The target is matrix metalloproteinase-19 from Schizaphis graminum, possibly a single domain of it.

Target sequence: MDYGFPHFVNKVDAVMIHGIPQITYLFSGEYFWVYDDQHKLLLQRHRSIKEHFKGVKTPIDDVLTWKSGDTYFFTGNQYWKFNHKHNTTENGYPKNAAEFLLGCNP

Starting nanobody, with each chain numbered sequentially: QVQLQESGGGLVQAGGSLRLSCAASGTTDGINYVGWYRQAPGKERELVAGINDDGEITYADSVKSRFTISRDNAKNTVYLQMNSLKPEDTAVYYCAAFNLFGPPLDYWGQGTQVTVSS

Modelled complex:
């Protein structure tokens, strides 16, 4: 099942699980889709990452959701902390991804 | 802050119909998806039908063609018309509202019982 991807989409770049119940965000290229993953049901057809996740650089390499609720996007050797309240990356980013691994921001 | 109130549940014979209502009160700022979920005893809660701000509608395969979701924005109310009801549709039905694009918001009603007798 292709989850309603356009025919030219051939991989999922990253996955973010957010909210209750588990709402899954699939990122590919410049777009994202929103699913109910338990039942593989599409809640929202593709939307522009640039428009809805402002400041995030695409294509996304990974997304990390911390137990504090904080979300981090990784692209190349950089990462951004995402502010869900304002739907944009936080000031002071990007940072080098190695800083994250060294425990600079748990 | 939004509060969700379900109504329209009850006991109905197989083959019958019910219409559930989910009325929202308070502010709906940031809400861009409303869904009906159901939970039968001993089973996980599952999405039945939902509608987003773009008007895109989702149905679970088990209810497709029998159930219809609709929305009255003037009344801040979402409806679930349930036709051709079967005993396996017996469950508590919950209305849920989400923000899919911004600050995480999820609101749930208290649920309404639907019981379909054979």
């Amino acid at each position: 099942m292709d989850y309603g991807f356009p025919h030219f989409v051939n991989k999922v770049d990253a996955v973010m699980i957010h909210g209750i119940p588990q709402i899954t965000y699939l990122f590919s290229g410049e777009y994202f889709w929103v699913y109910d993953d338990q039942h593989k049901l599409l809640l929202q057809r593709h939307r522009s990452i640039k428009e809805h996740f402002k400041g995030v650089k695409t294509p996304i390499d990974d997304v990390l959701t911390w137990k504090s609720g904080d979300t981090y996007f990784f692209t190349g050797n950089q990462y951004w902390k995402f502010n869900h309240k304002h739907n944009t990356t936080e000031n002071g980013y990007p940072k080098n991804a190695a800083e994250f691994l060294l425990g600079c921001n748990p | 802050q939004v509060q969700l109130q379900e109504s329209g549940g009850g006991l109905v014979q197989a083959g019958g119909s019910l219409r559930l209502s989910c009325a929202a009160s308070g502010t709906t700022d940031g809400i861009n998806y409303v869904g009906w979920y159901r939970q039968a005893p001993g089973k996980e809660r599952e999405l039945v039908a939902g509608i987003n701000d773009d008007g895109e509608i989702t149905y679970a395969d088990s209810v497709k063609s029998r159930f219809t979701i609709s929305r009255d924005n003037a009344k801040n109310t979402v409806y679930l018309q349930m036709n051709s009801l079967k005993p396996e549709d017996t469950a508590v039905y919950y209305c849920a509202a989400f923000n899919l694009f911004g600050p995480p918001l999820d609101y749930w009603g208290q649920g309404t019982q639907v019981t379909v007798s054979s």

Every structure and every effect on binding described here is computed, not measured.

## Mutant 1: methionine in CDR3

With p.Leu100Met, computed binding goes down. The nanobody's Leu100 rests against target Val34 and hydrogen-bonds through its backbone to target Tyr25. Methionine is also hydrophobic, though more flexible, but the mutant has no reliable pose to explain the loss. The starting design remains the baseline.

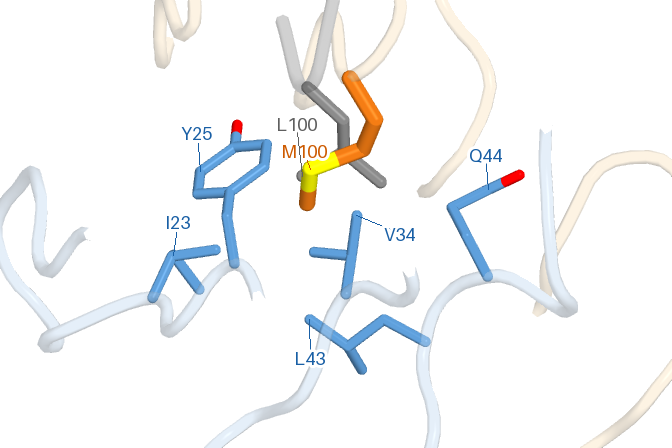
The p.Leu100Met site, with the old side chain gray, the new one orange, and target residues including Tyr25, Val34 and Leu43 blue. These views use one predicted model apiece and draw its polar contacts as dashes; the text follows the consensus of the predictions, so the two can differ.

## Mutant 2: three CDR3 positions

The combination p.Phe98Lys/p.Leu100Met/p.Pro104Leu sends computed binding up and becomes the baseline. Lys98 gives up phenylalanine's contact with target Pro21. Met100 keeps the contacts with target Tyr25 and Val34 and also reaches Leu43. Leu104 packs against target His84, whereas proline only grazed His18. Elsewhere, binder Glu46 gains a hydrogen bond to target His39, and binder Glu56 a salt bridge to target Arg45.

Since methionine alone is unfavorable, its companions probably matter, but their contributions cannot be separated.

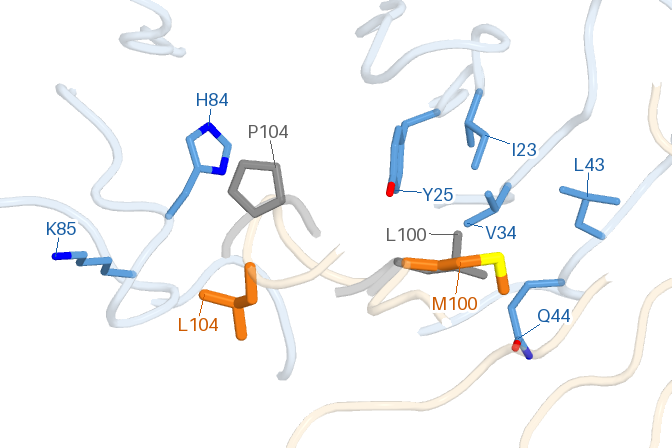
The p.Leu100Met/p.Pro104Leu sites with target Tyr25, Val34, Leu43 and His84.

## Mutant 3: arginine at 102

Computed binding goes down sharply with p.Gly102Arg in CDR3. The baseline's glycine only brushes target His84 and Asn87, and the mutant cannot be placed with confidence. Light contact need not mean spare room: glycine may permit a close approach or a backbone turn that other residues resist.

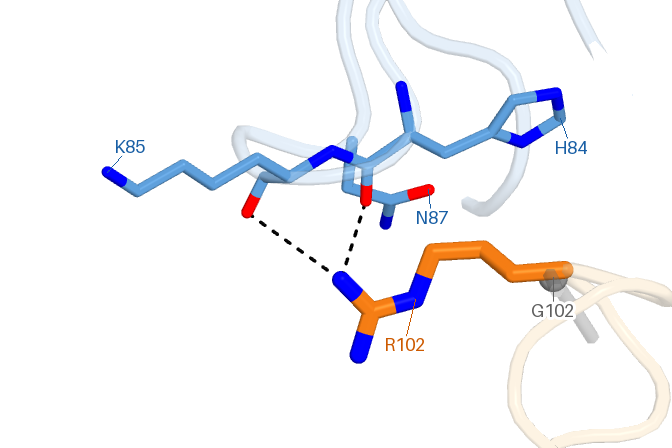
The p.Gly102Arg site beside target His84, Lys85 and Asn87.

## Mutant 4: lysine at 102

The mutation p.Gly102Lys also takes computed binding far down. No dependable pose shows what replaces glycine's light contacts with target His84 and Asn87. Lysine and arginine are both long and positive, so bulk, charge or lost backbone freedom could be responsible.

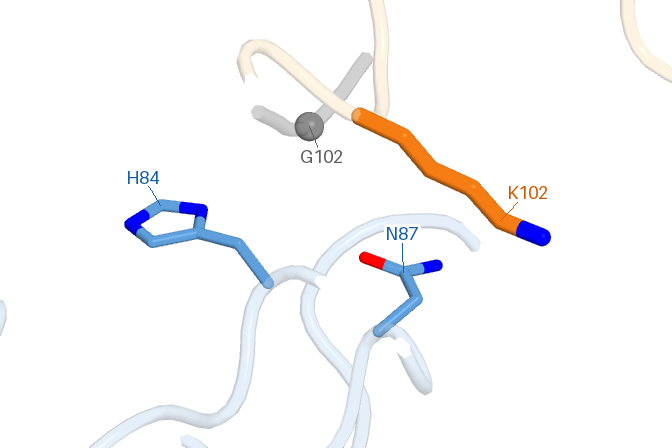
The p.Gly102Lys site beside target His84 and Asn87.

## Mutant 5: positions 59, 102 and 103

For p.Tyr59Ile/p.Gly102Trp/p.Pro103Arg, computed binding goes down steeply. In the baseline, CDR2's Tyr59 skims target Leu41, while Gly102 and Pro103 skim target His84. The mutant's pose is uncertain. Tryptophan at 102 fits the suspicion that bulk is unwelcome there, but either accompanying mutation could contribute.

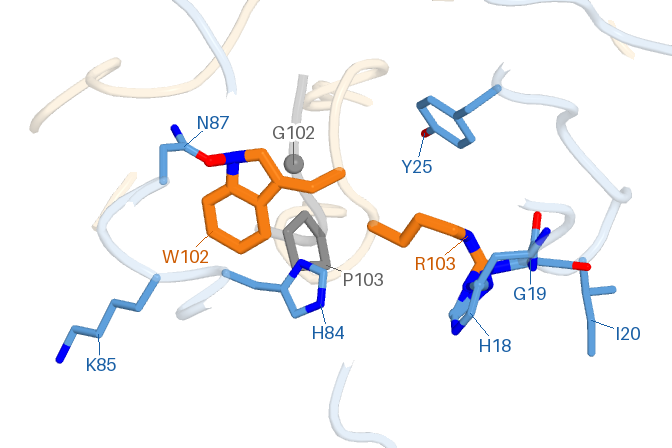
The p.Gly102Trp/p.Pro103Arg sites with target His18, Tyr25, His84 and Asn87.

## Mutant 6: three CDR2 positions

Introducing p.Asp54Glu/p.Glu56Lys/p.Tyr59Phe drives computed binding down by a wide margin. The baseline's Asp54 and Glu56 form salt bridges with target Arg47 and Arg45, respectively. Lysine at 56 would bring positive charge toward these arginines. Repulsion is plausible, although there is no trustworthy pose and the mutation is not tested alone.

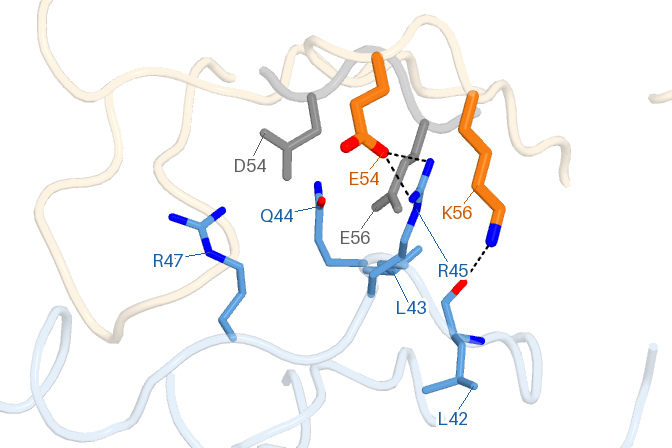
The p.Asp54Glu/p.Glu56Lys sites with target Gln44, Arg45 and Arg47.

## Mutant 7: glutamate at 54

On its own, p.Asp54Glu brings computed binding down. Binder Asp54 hydrogen-bonds to target Gln44 as well as pairing with Arg47. Glutamate keeps the charge but adds a methylene group, which may spoil the hydrogen-bond geometry. Its own contacts cannot be assigned reliably, and mutant 2 stays the baseline.

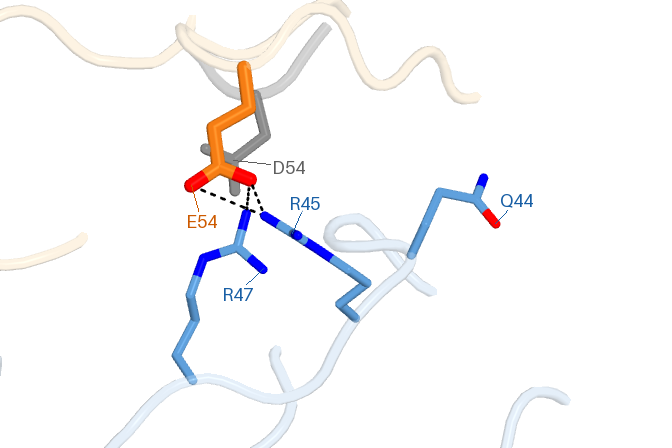
The p.Asp54Glu site with target Gln44, Arg45 and Arg47.

## Mutant 8: leucine at 56

With p.Glu56Leu in CDR2, computed binding goes up greatly. Glutamate's contacts center on target Arg45, including a salt bridge and a hydrogen bond to its backbone. Leucine instead lies along target Leu42, Leu43, Gln44 and Arg45. Covering this partly hydrophobic stretch is apparently worth more than the charge pair.

Nearby, binder Asp53 gains a salt bridge to target Arg47. Target Gln44 gains contacts with binder Asn32 and Asn52 but loses its hydrogen bond to binder Asp54. This mutant becomes the baseline.

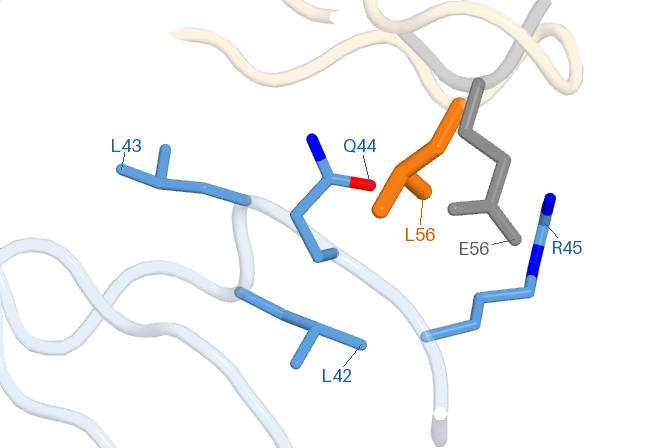
The p.Glu56Leu site with target Leu42, Leu43, Gln44 and Arg45.

## Mutant 9: isoleucine at 56

The swap p.Leu56Ile pulls computed binding down heavily. Of the target stretch that leucine covers, isoleucine retains only Arg45, and new packing elsewhere, such as binder Lys98 against target Ile23, does not compensate. Isoleucine branches closer to the backbone, which suggests that shape matters here as well as hydrophobicity.

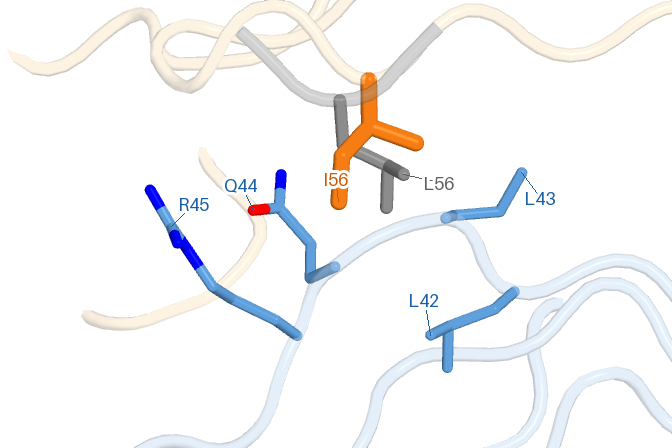
The p.Leu56Ile site with target Leu42 through Arg45.

## Mutant 10: glutamate at 54 beside Leu56

On the current baseline, p.Asp54Glu leaves computed binding essentially unchanged. Aspartate forms salt bridges with target Arg45 and Arg47, while glutamate pairs with Arg47 and lies against it. The hydrogen bond to target Gln44 is already gone, which may explain why the longer acid is now tolerated. The baseline keeps Asp54.

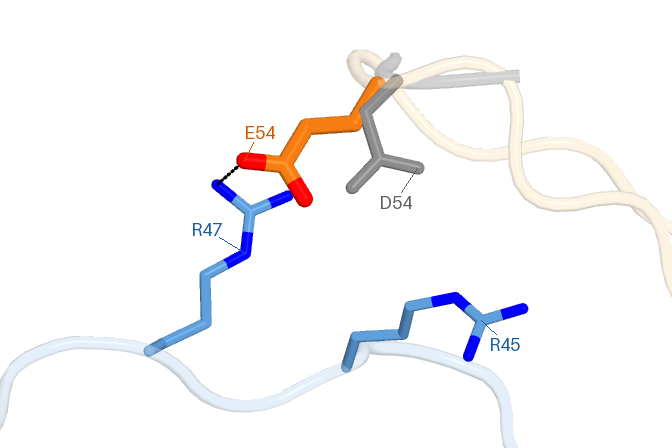
The p.Asp54Glu site with target Arg45 and Arg47.

## Mutant 11: positions 54, 103 and 106

Computed binding goes far down with p.Asp54Glu/p.Pro103Leu/p.Asp106Ala. Glu54 again pairs with target Arg47, and Leu103 packs against target His84 and Lys85, which proline only brushed. Ala106 loses aspartate's faint contacts with target His18 and Gly19.

The binder's framework also loosens: its Tyr37 and Arg45 leave target Pro21, and its Glu46 loses the hydrogen bond to target His39. Since Glu54 alone is neutral, the CDR3 mutations are the likelier cause.

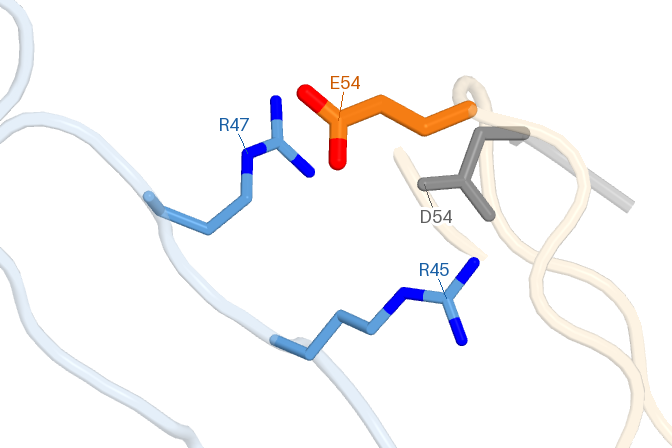
The p.Asp54Glu site in this triple mutant, with target Arg45 and Arg47.

## Mutant 12: positions 54, 58 and 103

With p.Asp54Glu/p.Thr58Val/p.Pro103Leu, computed binding goes up, and all three mutations enter the baseline. In CDR2, Glu54 holds target Arg47, while Val58 keeps threonine's packing against target Leu41 but gives up its hydrogen bond to the Leu42 backbone. Binder Leu56 loses contact with target Gln44.

In CDR3, Leu103 now meets target Asn87, the Gly102 backbone gains hydrogen bonds to target His52 and His84, and Leu104 reaches target Tyr25. This reseating of the loop may underlie the gain. The contrast with mutant 11 points to adding Val58, keeping Asp106, or both.

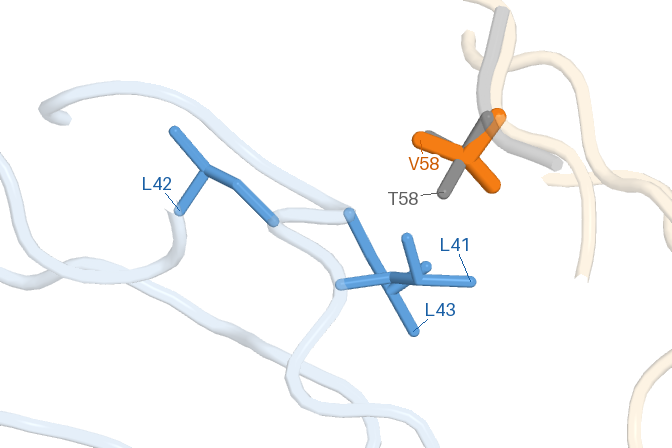
The p.Thr58Val site with target Leu41, Leu42 and Leu43.

## Mutant 13: positions 101, 102 and 104

The set p.Phe101Tyr/p.Gly102Tyr/p.Leu104Asp sends computed binding sharply down. In the baseline, Phe101 sits against target Phe32, Arg47 and His52, and Leu104 against target His18, Tyr25 and His84. The mutations add polarity at these largely aromatic patches and replace the hydrogen-bonded glycine with a bulky residue. Any could hurt, and no credible pose distinguishes them.

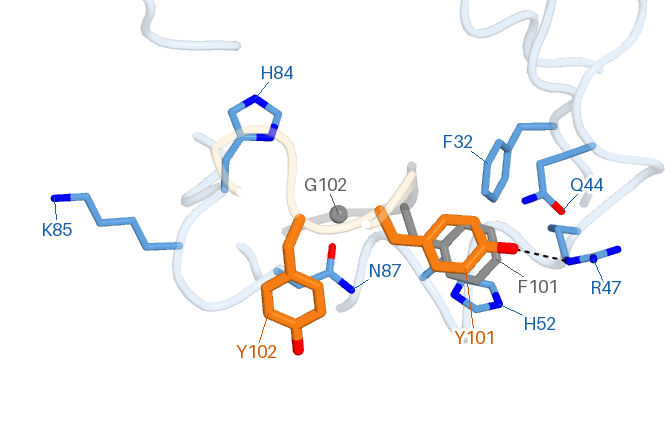
The p.Phe101Tyr/p.Gly102Tyr sites with target Phe32, Arg47, His52 and His84.

## Mutant 14: positions 59, 102 and 104

After p.Tyr59Trp/p.Gly102Leu/p.Leu104Met, computed binding is far down. Binder Tyr59 has little contact with target Leu41 to lose, and methionine keeps position 104 hydrophobic. Suspicion therefore falls on Leu102, which could disturb the backbone bonds to target His52 and His84. With three mutations and an unresolved pose, this remains an inference.

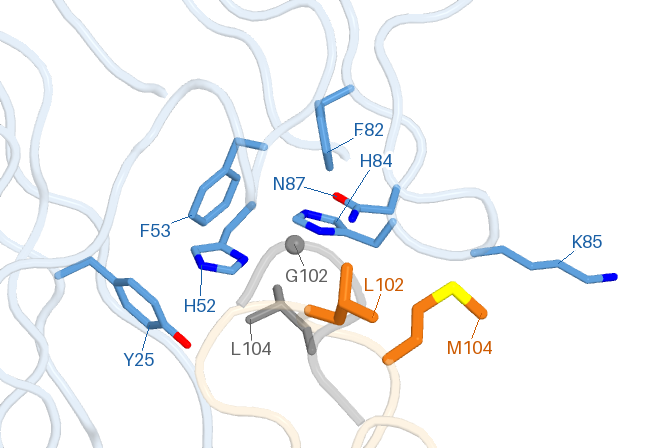
The p.Gly102Leu/p.Leu104Met sites, laid onto the baseline's pose, with target Tyr25, His52, Phe82 and His84.

## Mutant 15: positions 54, 102 and 104

Computed binding goes down strongly for p.Glu54Asp/p.Gly102Arg/p.Leu104Gly. Arg102 hydrogen-bonds to the backbone of target Lys85 and touches Asn87, but glycine's bonds to target His52 and His84 disappear. Gly104 sheds leucine's packing and only grazes target His18. Asp54 pairs with target Arg45 and Arg47, while binder Asp53 loses its salt bridge. The new polar contacts seem a poor exchange for the baseline's CDR3 fit.

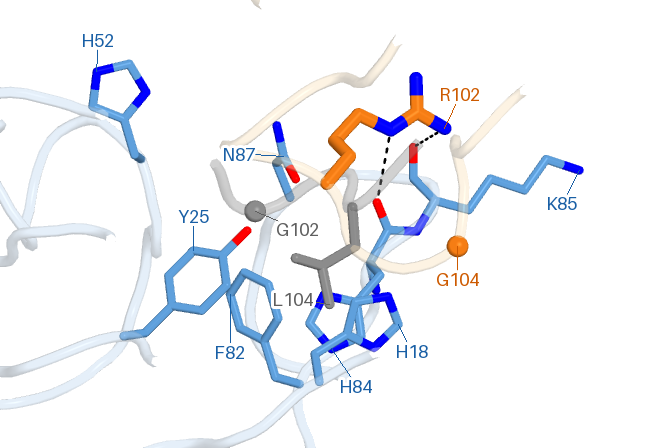
The p.Gly102Arg/p.Leu104Gly sites with target His18, His52, His84, Lys85 and Asn87.

## Mutant 16: one position in each CDR

Combining p.Asn32His/p.Leu56Asp/p.Met100Ile takes computed binding steeply down. In the baseline, the backbone of CDR1's Asn32 bonds to target Gln44, Leu56 covers target Leu43 and Arg45, and Met100 lies against target Ile23, Leu43 and Gln44. All three mutations could thus disturb the same target strand, though the new contacts are uncertain.

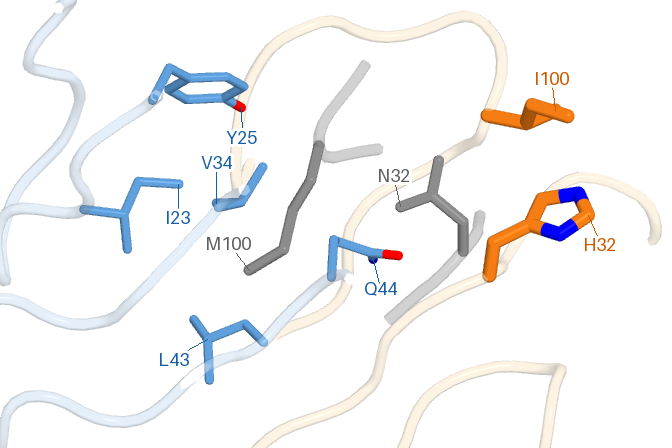
The p.Asn32His/p.Met100Ile sites, laid onto the baseline's pose, with target Ile23, Tyr25, Leu43 and Gln44.

## Mutant 17: aspartate at 56

By itself, p.Leu56Asp drives computed binding far down, so it could account for the previous loss. Leucine's packing against target Leu43 and Arg45 gives way to an ill-defined pose. An acid might look attractive near an arginine, but short, charged aspartate probably cannot cover the neighboring nonpolar surface.

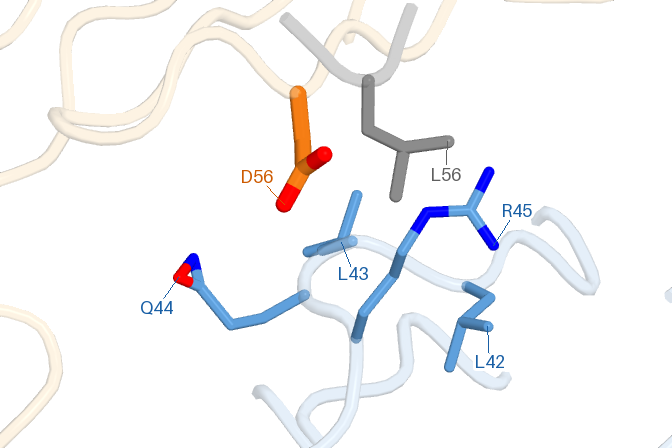
The p.Leu56Asp site with target Leu42 through Arg45.

## Mutant 18: positions 32, 101 and 106

With p.Asn32Ala/p.Phe101Arg/p.Asp106Gln, computed binding goes down greatly. Arg101 removes the ring that meets target Phe32 and His52 and could repel target Arg47. The other mutations may disturb the hydrogen bonds from binder Asp106 to target His18 and from the binder's Asn32 backbone to target Gln44. No reliable pose settles the cause, and the baseline stands.

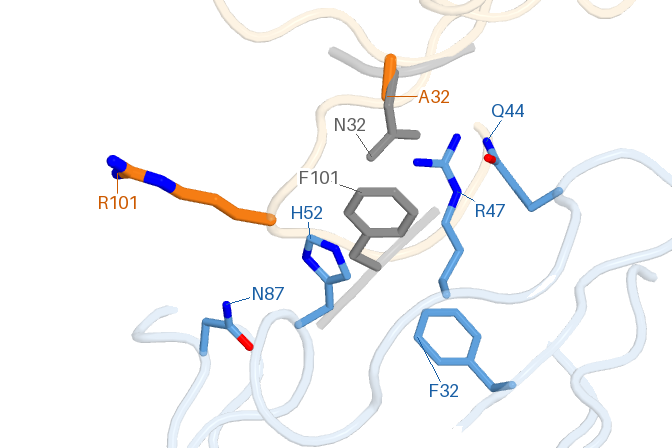
The p.Asn32Ala/p.Phe101Arg sites, laid onto the baseline's pose, with target Phe32, Gln44, Arg47 and His52.

## What the predictions favor

The best design is mutant 12, with computed binding far above the start. It carries p.Asp54Glu/p.Glu56Leu/p.Thr58Val/p.Phe98Lys/p.Leu100Met/p.Pro103Leu/p.Pro104Leu.

Final sequence: QVQLQESGGGLVQAGGSLRLSCAASGTTDGINYVGWYRQAPGKERELVAGINDEGLIVYADSVKSRFTISRDNAKNTVYLQMNSLKPEDTAVYYCAAKNMFGLLLDYWGQGTQVTVSS

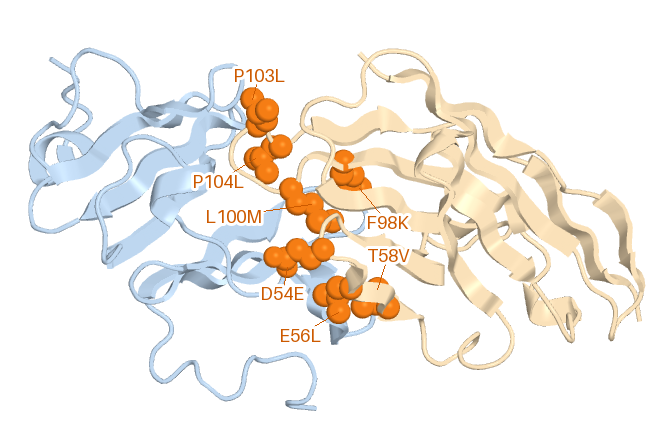
The final complex, with the target pale blue, the binder pale orange, and side chains that differ from the start as orange spheres.

In CDR2, the predictions most clearly favor leucine at 56, against target Leu43 and Arg45. They accept either acid at 54, facing target Arg47, once Leu56 is present. In CDR3, they favor keeping aromatic Phe101 beside target Phe32, and glycine at 102, where the backbone bonds to target His52 and His84. Hydrophobic Val58, Met100, Leu103 and Leu104 add packing, although support for them and for Phe101 comes only from combined mutations. The best design also retains Asp106 by target His18, and framework contacts with target Pro21 and His39.

The predictions disfavor a charged residue or isoleucine at 56, and every larger residue tried at 102. More tentatively, they argue against polar replacements at 101 and 104, or removing the side chain at 104.